# Supplementary Note: Sequence Changes in a Minibinder Against FI08006p

The target was FI08006p, a protein from Drosophilinae.

Target sequence: MYYDMVIEFMWSNSFLKSLVYESLGLFDLPDMKQTYSWYVRHILRNECSVMMISEDETQIRAVGLLEWMTEEWHSWVFFPSSLPRNLFQQIIMMKKELIDATKANMGISTYDALFVHEIAFPDELYFNRDFLSTIFDVFGFVAQHMHMPRVSFIALSSVDQEAASLIDYEEIGRTIYSIYKVGNTRPFDILRELDEMYALLFELAVSPVLKYIEMPGFEEFHEALDARLAKEAAEKRHDDDI

Starting binder sequence: MIFFILKYSEKEADFYIEKLKENGWTLEKLKEEGKKDKDARRYYHLIQFMLYFIELDEEEKKKK

Computed backbone of the complex, before any changes:
């Protein structure tokens, strides 16, 4: 049930709102909605994404497409052959290559993180720095709840890069658009016309242990929130099984 | 696997605010603690996140 609602929300409030995707000409590509919808659905099957929804479940206000990267997992780069080959698939491959290169530079084979693929929220909130910090903190909360040691994402634009830096995310890898090649072409060099130079891989370390020692009742507050989230997840799982 | 669904309403926001009060905390105390403790900050931001969308819904009703 939620998958179709989330896919439509991501199309309208993430894909169609991206200056980066627009500048790369993706809005004009045939079957782009089909390609993006497949990608969104594929990430949703990981079942650790987050959604902010009204109580009556009629209004989605925010979505984070999240993946639990506890192993080397790159299935989201293997698009079905029935989908047209296009630049969006090359963006996804560039992101995979950035992750792989960063892991190699760090000398690790797995990168245990809660990875944020895409986010969506209403346009009026994109200019609100406090909102940007709150949604990334929600991702930190999700990571902590799942006992993940970090949140990670790739920021394609300077606005997202600045927002991440302001809330303690650290750059751990980068791709320079002007020198990145696909065959004999540099498909991302056009982004310099937006003054966009880099794709940056960020991480935020999250405490793996809940630390509420100094505040009486804070643990109870956290347990109540966890119980509500667990109840809603159990109700969803039960409905899907019937 | 779990798909996390965060619902928002005055009832839900009030629930977490009342839980804070029952344990001797105010929302303002949580905000101040969030300046030095990221766990407290995340809980404060979650409550503010809900309140923001409640306010946004009310503004949309007034425009209609």
């Amino acid at each position: 049930m939620y998958y179709d609602m989330v896919i439509e929300f991501m199309w309208s409030n993430s894909f169609l709102k991206s200056l980066v995707y627009e500048s790369l000409g993706l809005f004009d590509l045939p079957d782009m909605k089909q390609t993006y919808s497949w990608y969104v659905r594929h990430i949703l099957r990981n079942e650790c994404s987050v959604m902010m929804i009204s109580e009556d479940e009629t209004q989605i206000r925010a979505v984070g497409l999240l993946e639990w990267m506890t192993e080397e997992w790159h299935s989201w780069v293997f698009f079905p052959s029935s989908l047209p080959r296009n630049l969006f698939q090359q963006i996804i491959m560039m992101k995979k290559e950035l992750i792989d290169a960063t892991k190699a530079n760090m000398g690790i084979s797995t990168y245990d993180a809660l990875f944020v693929h895409e986010i969506a929220f209403p346009d009026e909130l994109y200019f609100n720095r406090d909102f940007l910090s709150t949604i990334f903190d929600v991702f930190g909360f999700v990571a902590q709840h799942m006992h993940m040691p970090r949140v990670s994402f790739i920021a394609l634009s300077s606005v997202d890069q600045e927002a991440a830096s302001l809330i303690d995310y650290e750059e751990i890898g980068r791709t320079i658009y002007s020198i990145y090649k696909v065959g004999n072409t540099r498909p991302f060099d056009i982004l310099r016309e937006l003054d966009e130079m880099y794709a940056l891989l960020f991480e935020l370390a999250v405490s793996p242990v809940l630390k509420y020692i100094e505040m009486p009742g804070f643990e109870e507050f956290h347990e109540a929130l966890d119980a509500r989230l667990a109840k809603e997840a159990a109700e969803k799982r039960h409905d899907d099984d019937i | 696997m779990i798909f996390f669904i965060l619902k928002y309403s005055e009832k839900e926001a009030d629930f977490y605010i009342e839980k804070l009060k029952e344990n001797g905390w105010t929302l303002e105390k949580l905000k101040e603690e969030g300046k030095k403790d990221k766990d407290a900050r995340r809980y404060y931001h979650l409550i503010q996140f809900m309140l923001y969308f409640i306010e946004l819904d009310e503004e949309e009703k007034k425009k209609k």

Every structure and every binding outcome below was computed, not measured; plausible as they may be, they are predictions only.

## Round 1: Lys7Tyr/Glu60Gly

The starting binder served as the parent sequence. Its Lys7, on the first strand, packed on the target's Glu57 and formed a salt bridge with it. Glu60, in the third helix, formed a salt bridge with the target's Arg61. The changes were Lys7Tyr and Glu60Gly.

In this binder, Lys7Tyr/Glu60Gly was predicted to reduce binding, and the parent sequence was kept. Tyr7 still reached Glu57 through a hydrogen bond and also packed on Ile53, Glu55 and Glu232, but Gly60 made no lasting contact. The likely reason is the loss of charge pairing at both positions, though the pair does not show which change mattered more.

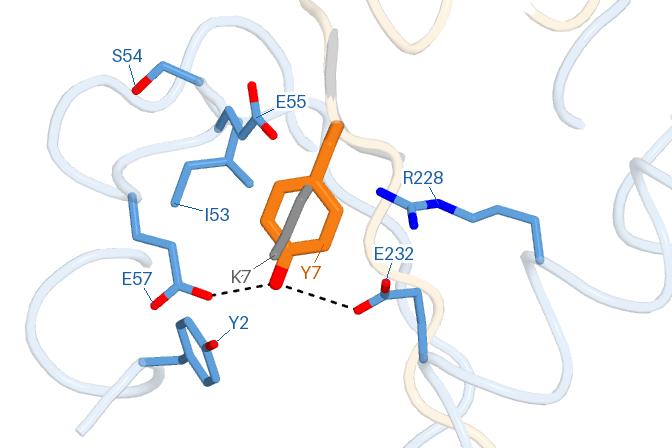
Close-up of Lys7Tyr, with the old side chain in gray, the new one in orange and the target's Tyr2, Ile53, Ser54, Glu55, Glu57, Arg228 and Glu232 in blue. Each close-up shows one of several predicted models, with close polar atoms joined by dashes; the description keeps to bonds found in a majority of the models.

## Round 2: Tyr8Glu/Leu46Phe

Tyr8 lay in the loop after the first strand. It packed on the target's Met52, Ile53, Ser54 and Arg61, hydrogen-bonded to Arg61, and paired backbone to backbone with Ile53 and Glu55. Leu46, in the third helix, only grazed Val138 and Leu225. The changes were Tyr8Glu and Leu46Phe.

The flag on Tyr8Glu/Leu46Phe was a possible affinity gain, a plain one by prediction, and both changes were carried forward into a new parent sequence. Glu8 formed a salt bridge with Arg61 and kept the backbone pairing with Ile53, while Phe46 packed on the target's Phe141 and Phe221. Opposite charges at position 8 and a larger aromatic surface at position 46 plausibly both helped, but the round did not separate them.

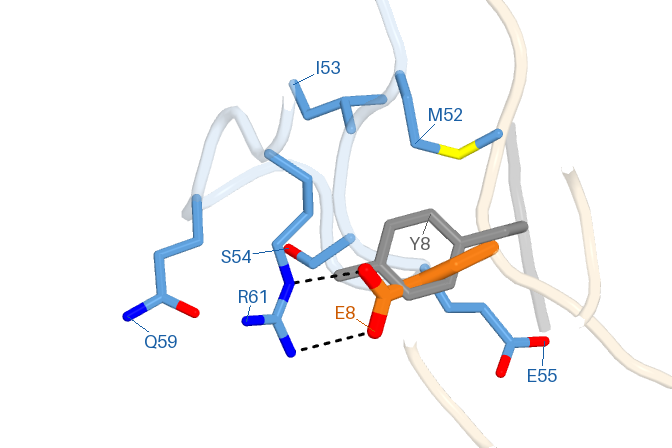
Close-up of Tyr8Glu with the target's Met52, Ile53, Ser54, Glu55, Gln59 and Arg61.

## Round 3: Leu6Met

Leu6, on the first strand, packed on the target's Met52 and shared backbone hydrogen bonds with Met51 and Ile53. It was changed to methionine, another hydrophobic residue.

Leu6Met was tried, and binding to the target dropped, per model; the parent sequence stayed in place. Met6 kept every one of those contacts. Elsewhere, the binder's Arg42, His45 and Phe49 lost their packing on Val206, Ser133 and Thr134, respectively, while Ile2 and Phe4 gained some. The contacts at position 6 do not explain the result.

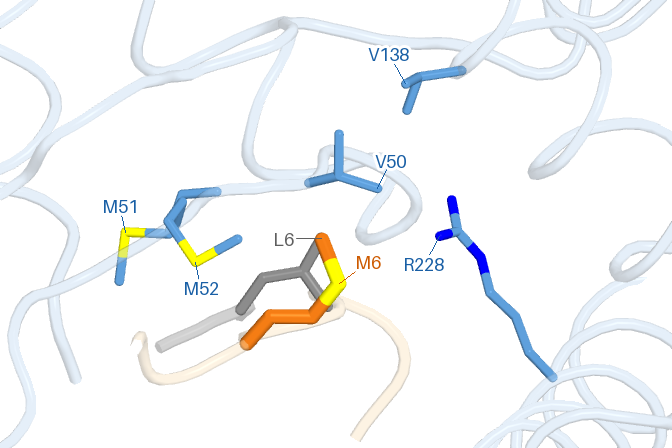
Close-up of Leu6Met with the target's Val50, Met51, Met52, Val138 and Arg228.

## Round 4: Phe4Asp

Phe4, also on the first strand, packed on the target's Val50, Val142, His145 and Leu229, and its backbone paired with Ser49 and Met51. The change replaced this aromatic ring with a short, negatively charged side chain.

Scoring of Phe4Asp against the target placed it below the parent sequence in predicted binding, so it was dropped. Asp4 held no steady contact with the target, and the modelled binder shifted its position. A charged side chain probably could not replace an aromatic one in such largely hydrophobic surroundings.

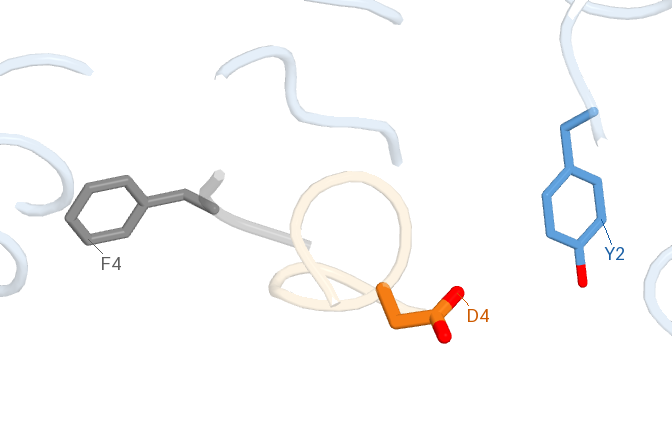
Close-up of Phe4Asp, with the old binder laid onto the new pose, and the target's Tyr2.

## Round 5: Glu12Pro

Glu12, in the first helix, formed a salt bridge with the target's Arg228. Proline was put in its place.

In this binder, Glu12Pro was predicted to reduce binding by a large margin, and the parent sequence was retained. Pro12 made no steady contact, the salt bridge disappeared and the modelled pose moved. Proline generally fits poorly within a helix, so disruption of the helix, together with the lost charge, is a reasonable inference.

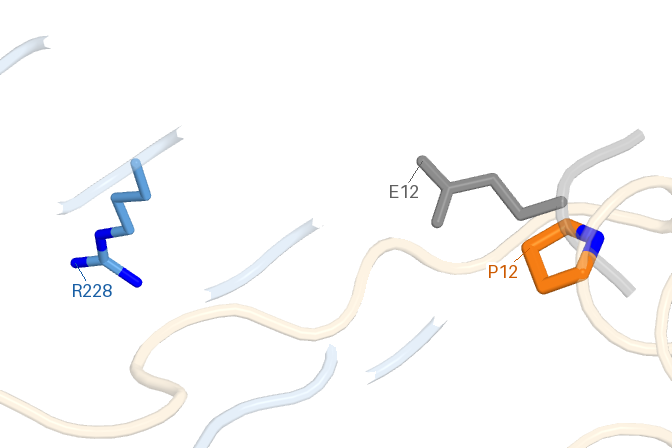
Close-up of Glu12Pro with the target's Arg228.

## Round 6: Phe3Gln/Glu8Lys

Phe3, in the loop before the first strand, packed on the target's Leu44, Ser49, Met51 and Lys236 and paired through its backbone with Glu47. Glu8 formed the salt bridge with Arg61 and packed on Met52 and Ser54. The changes were Phe3Gln and Glu8Lys.

The flag on Phe3Gln/Glu8Lys was a possible affinity loss, plain in the predictions, and neither change was kept. Gln3 packed on and hydrogen-bonded to Glu47 but lost its other packing partners. Lys8 kept Met52 and the backbone bond with Ile53 but no longer contacted Arg61. Like charges at position 8 and the missing aromatic ring at position 3 may both have contributed.

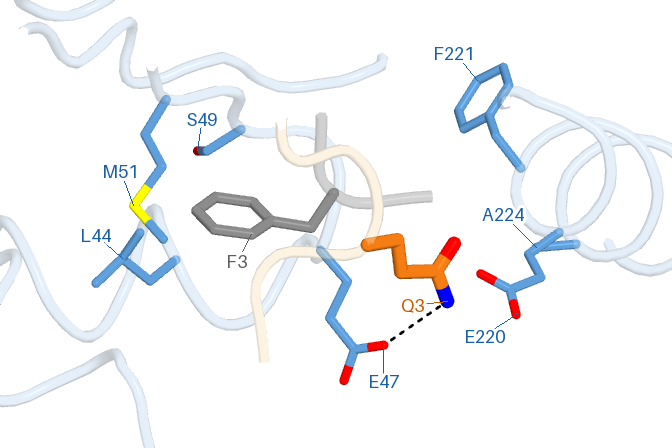
Close-up of Phe3Gln with the target's Leu44, Glu47, Ser49, Met51, Glu220, Phe221 and Ala224.

## Round 7: Lys7Glu/Phe46Leu

Lys7 still held its salt bridge with the target's Glu57, and Phe46 packed on Phe141 and Phe221. The changes were Lys7Glu, which reversed a charge, and Phe46Leu, which restored the starting residue.

Lys7Glu/Phe46Leu was tried, and binding to the target dropped sharply, per model; the parent sequence was unchanged. Glu7 had only marginal contact with Glu55 and Arg228, whereas Leu46 still packed on Phe141 and Phe221. Placing a negative charge near the target's acidic Glu55 and Glu57 is a likely cause, although the joint test leaves the share of Phe46Leu open.

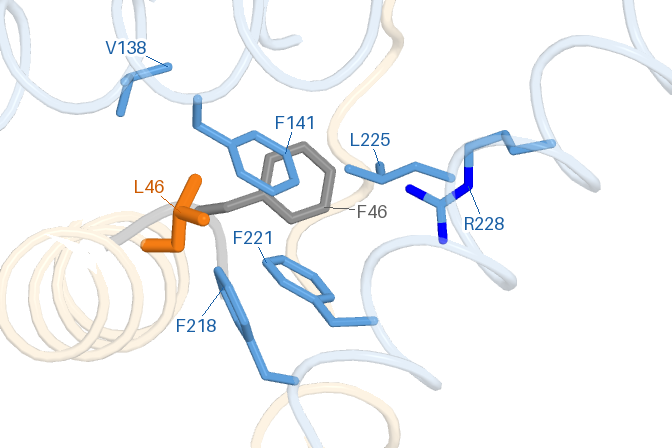
Close-up of Phe46Leu with the target's Val138, Phe141, Phe218, Phe221, Leu225 and Arg228.

## Round 8: Phe49Arg

Phe49, in the third helix, packed on the target's Met52, Phe131, Thr134, Ile135 and Val138. The change put a long, positively charged arginine there.

Scoring of Phe49Arg against the target placed it far below the parent sequence in predicted binding, and it was not carried forward. The model gave no reliable arrangement of the complex, so the new contacts cannot be read. A charged side chain was probably a poor match for this mostly hydrophobic surface.

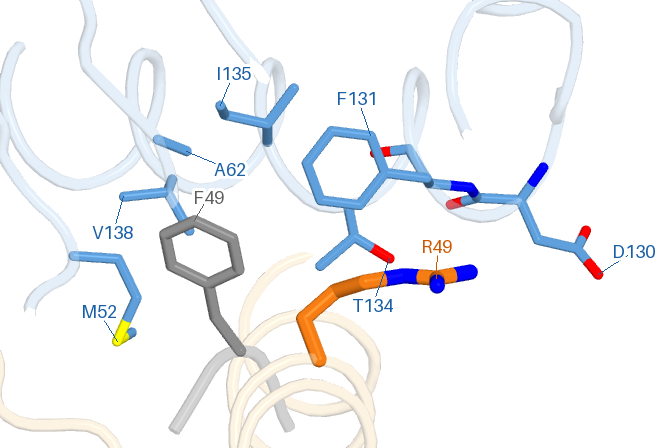
Close-up of Phe49Arg, with the variant laid onto the earlier design's pose, and the target's Met52, Ala62, Asp130, Phe131, Thr134, Ile135 and Val138.

## Round 9: Leu20Ala/Arg41Pro

Leu20, in the first helix, packed on the target's Phe218. Arg41, in the third helix, formed salt bridges with Asp137 and Asp168. The changes were Leu20Ala and Arg41Pro.

In this binder, Leu20Ala/Arg41Pro was predicted to reduce binding greatly, and the parent sequence remained. Again the modelled complex was too uncertain for its contacts to be interpreted. Proline within a helix, at a position that had supplied a useful positive charge, is a plausible cause, but the smaller side chain at position 20 may also have counted.

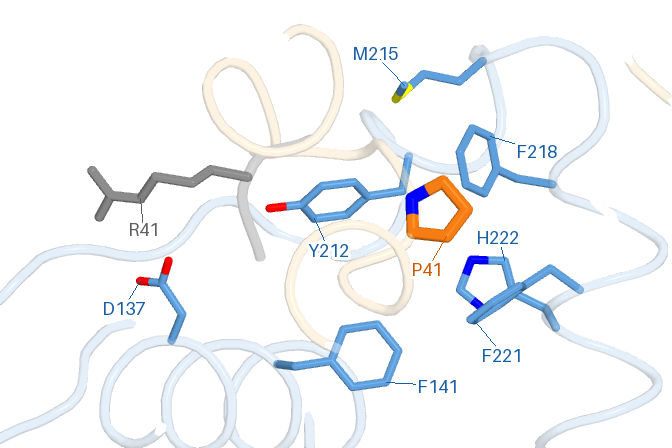
Close-up of Arg41Pro, with the variant laid onto the earlier design's pose, and the target's Asp137, Phe141, Tyr212, Met215, Phe218, Phe221 and His222.

## Round 10: Phe4Leu/Glu8Leu

Phe4 packed on the target's Val50, Val142, His145 and Leu229, and Glu8 paired with Arg61. Both were changed to leucine.

The flag on Phe4Leu/Glu8Leu was a possible affinity loss, again a plain one by prediction, and both changes were set aside. Leu4 kept its backbone bonds with Ser49 and Met51 but packed only on Val50. Leu8 packed on Met52, Ile53 and Arg61 without a salt bridge. The smaller side chain at position 4 and the lost charge at position 8 are both likely contributors.

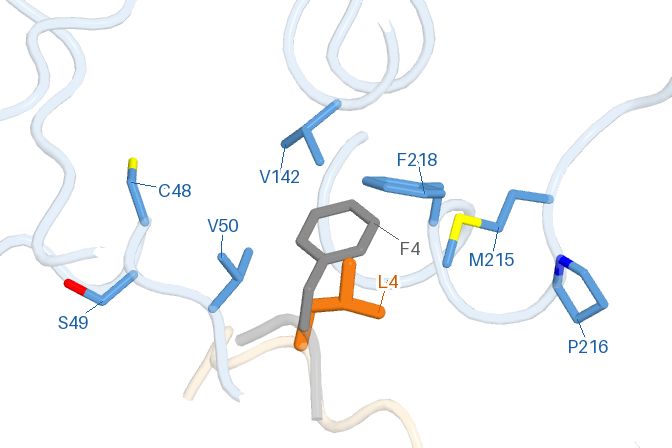
Close-up of Phe4Leu with the target's Cys48, Ser49, Val50, Val142, Met215, Pro216 and Phe218.

## Round 11: Met50Ile

Met50, in the third helix, came only marginally close to the target's Met52. It was changed to isoleucine, keeping the position hydrophobic.

Met50Ile was tried, and binding to the target rose plainly, per model; the change was carried forward, joining Glu8 and Phe46 in the new parent sequence. Ile50 packed on Met52. The binder's Phe15 also packed on Arg228, and Phe49 on Ala62. Firmer hydrophobic contact with Met52 is the simplest inference.

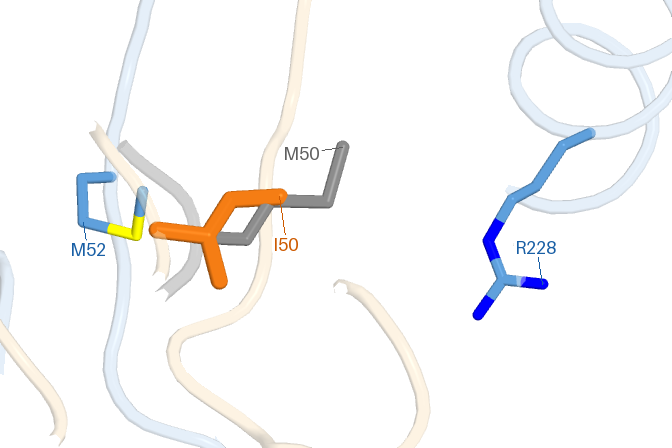
Close-up of Met50Ile with the target's Met52 and Arg228.

## Round 12: Phe15Asp

Phe15, in the first helix, packed on the target's Ala224 and Arg228. The change replaced it with aspartate.

Scoring of Phe15Asp against the target placed it below the parent sequence in predicted binding, and it was discarded. Asp15 made no steady contact, and the neighboring Glu12 lost its salt bridge with Arg228. The smaller, charged side chain probably could not replace the packing of the aromatic ring.

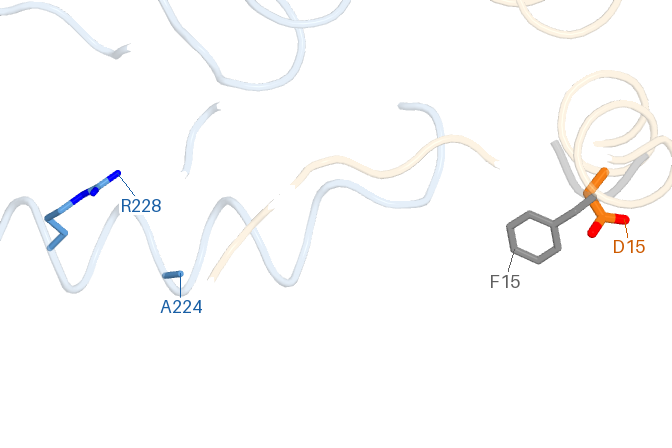
Close-up of Phe15Asp with the target's Ala224 and Arg228.

## Round 13: Leu30Ser

Leu30, in the short second helix, packed on the target's Phe218. Serine, smaller and polar, took its place.

In this binder, Leu30Ser was predicted to reduce binding by a wide margin, and the parent sequence held. Ser30 had no steady contact with the target, the modelled pose shifted, and Glu12 again lost its salt bridge with Arg228. The loss of hydrophobic packing against Phe218 is the likely reason.

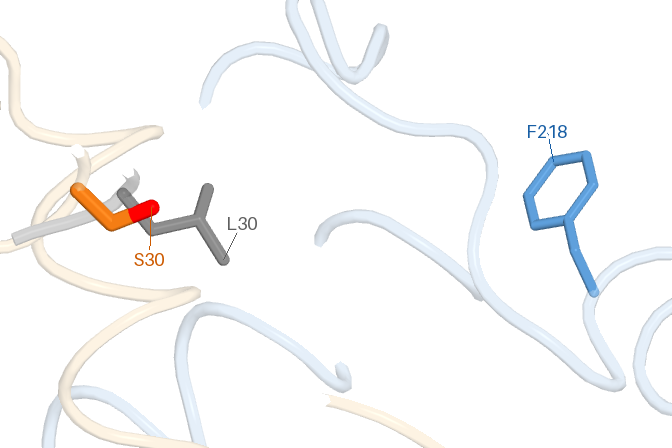
Close-up of Leu30Ser with the target's Phe218.

## Round 14: Leu6Ile/Tyr43Trp

Leu6 packed on the target's Met52 and paired through its backbone with Met51 and Ile53. Tyr43, in the third helix, packed on Phe141, Phe218, Phe221 and His222 and hydrogen-bonded to His222. The changes were Leu6Ile and Tyr43Trp.

The flag on Leu6Ile/Tyr43Trp was a possible affinity loss, plain in size and predicted only, so neither change was adopted. Ile6 kept all of its predecessor's contacts. Trp43 packed on Phe141 and Ile213 but lost Phe218, Phe221 and His222. The larger ring system perhaps fitted less well, though the effect of Leu6Ile was not isolated.

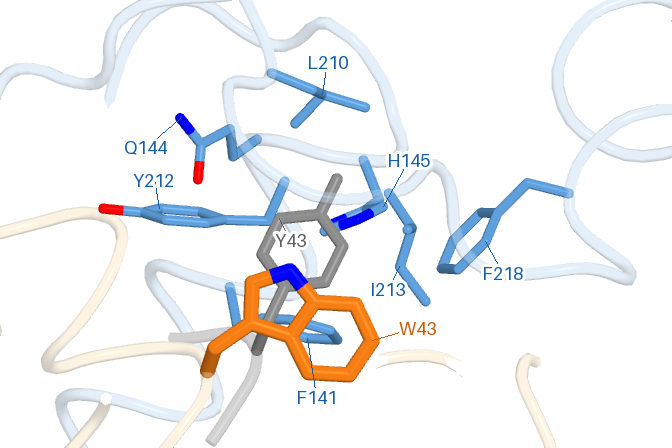
Close-up of Tyr43Trp with the target's Phe141, Gln144, His145, Leu210, Tyr212, Ile213 and Phe218.

## Round 15: Phe53Asn

Phe53, in the third helix, packed on the target's Met52, Arg61, Ala62, Pro122 and Phe131. It was changed to asparagine.

Phe53Asn was tried, and binding to the target dropped sharply, per model; the parent sequence was not replaced. Asn53 packed only on Met52. A small polar side chain probably could not fill the place of the aromatic ring.

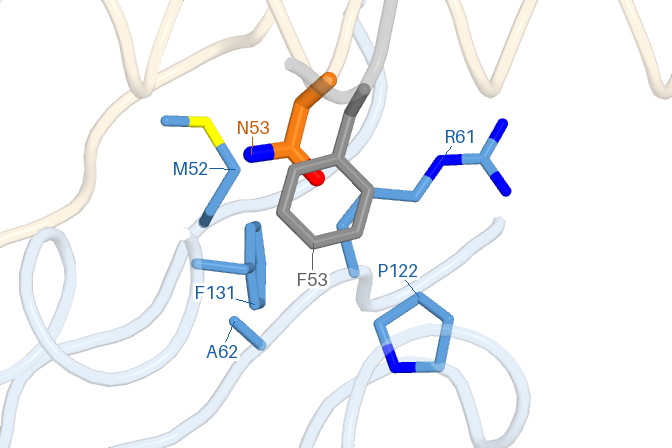
Close-up of Phe53Asn with the target's Met52, Arg61, Ala62, Pro122 and Phe131.

## Final sequence

The overall best was the sequence reached in round 11, which differs from the start by Tyr8Glu, Leu46Phe and Met50Ile. Its predicted binding was far better than that of the starting binder.

Final binder sequence: MIFFILKESEKEADFYIEKLKENGWTLEKLKEEGKKDKDARRYYHFIQFILYFIELDEEEKKKK

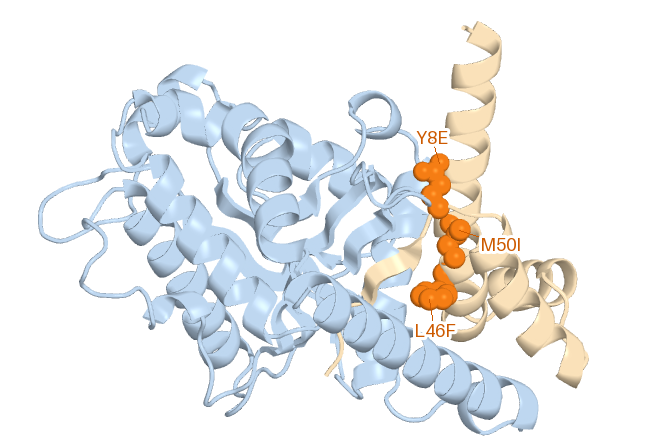
The whole final complex, with the target in pale blue, the binder in pale orange and the side chains that differ from the start as orange spheres.

## What this target wants from a binder

The predictions favor a hydrophobic core on the third helix. Phe49 and Phe53 packed around the target's Met52 and Phe131, and a polar or charged replacement at either was costly on its own. Isoleucine was favored over methionine at position 50, beside Met52. Tyr43 appeared well suited to the target's Phe218, Phe221 and His222, but tryptophan was tested there only alongside another change.

Hydrophobic side chains were also favored at Phe4, Phe15 and Leu30. Aspartate at position 4 or 15, and serine at position 30, each lowered predicted binding alone. Leucine at position 4 also accompanied a loss, but in a pair. At position 6, leucine was preferred to methionine for reasons the contacts do not reveal.

Charge should complement the target. The predictions favor a positive residue at position 7, facing Glu57, and a negative one at position 8, facing Arg61, although every test of these two positions included a second change. Glu12 suited Arg228, and Arg41 suited Asp137 and Asp168. Phenylalanine at position 46 arrived with a gain and its removal with a loss, but never alone.

What to avoid, on these predictions, is proline within the helices, polar or charged side chains at the hydrophobic positions, and like charges facing Glu57 or Arg61. The proline warning is clearest at position 12, since the proline at position 41 came with a second change.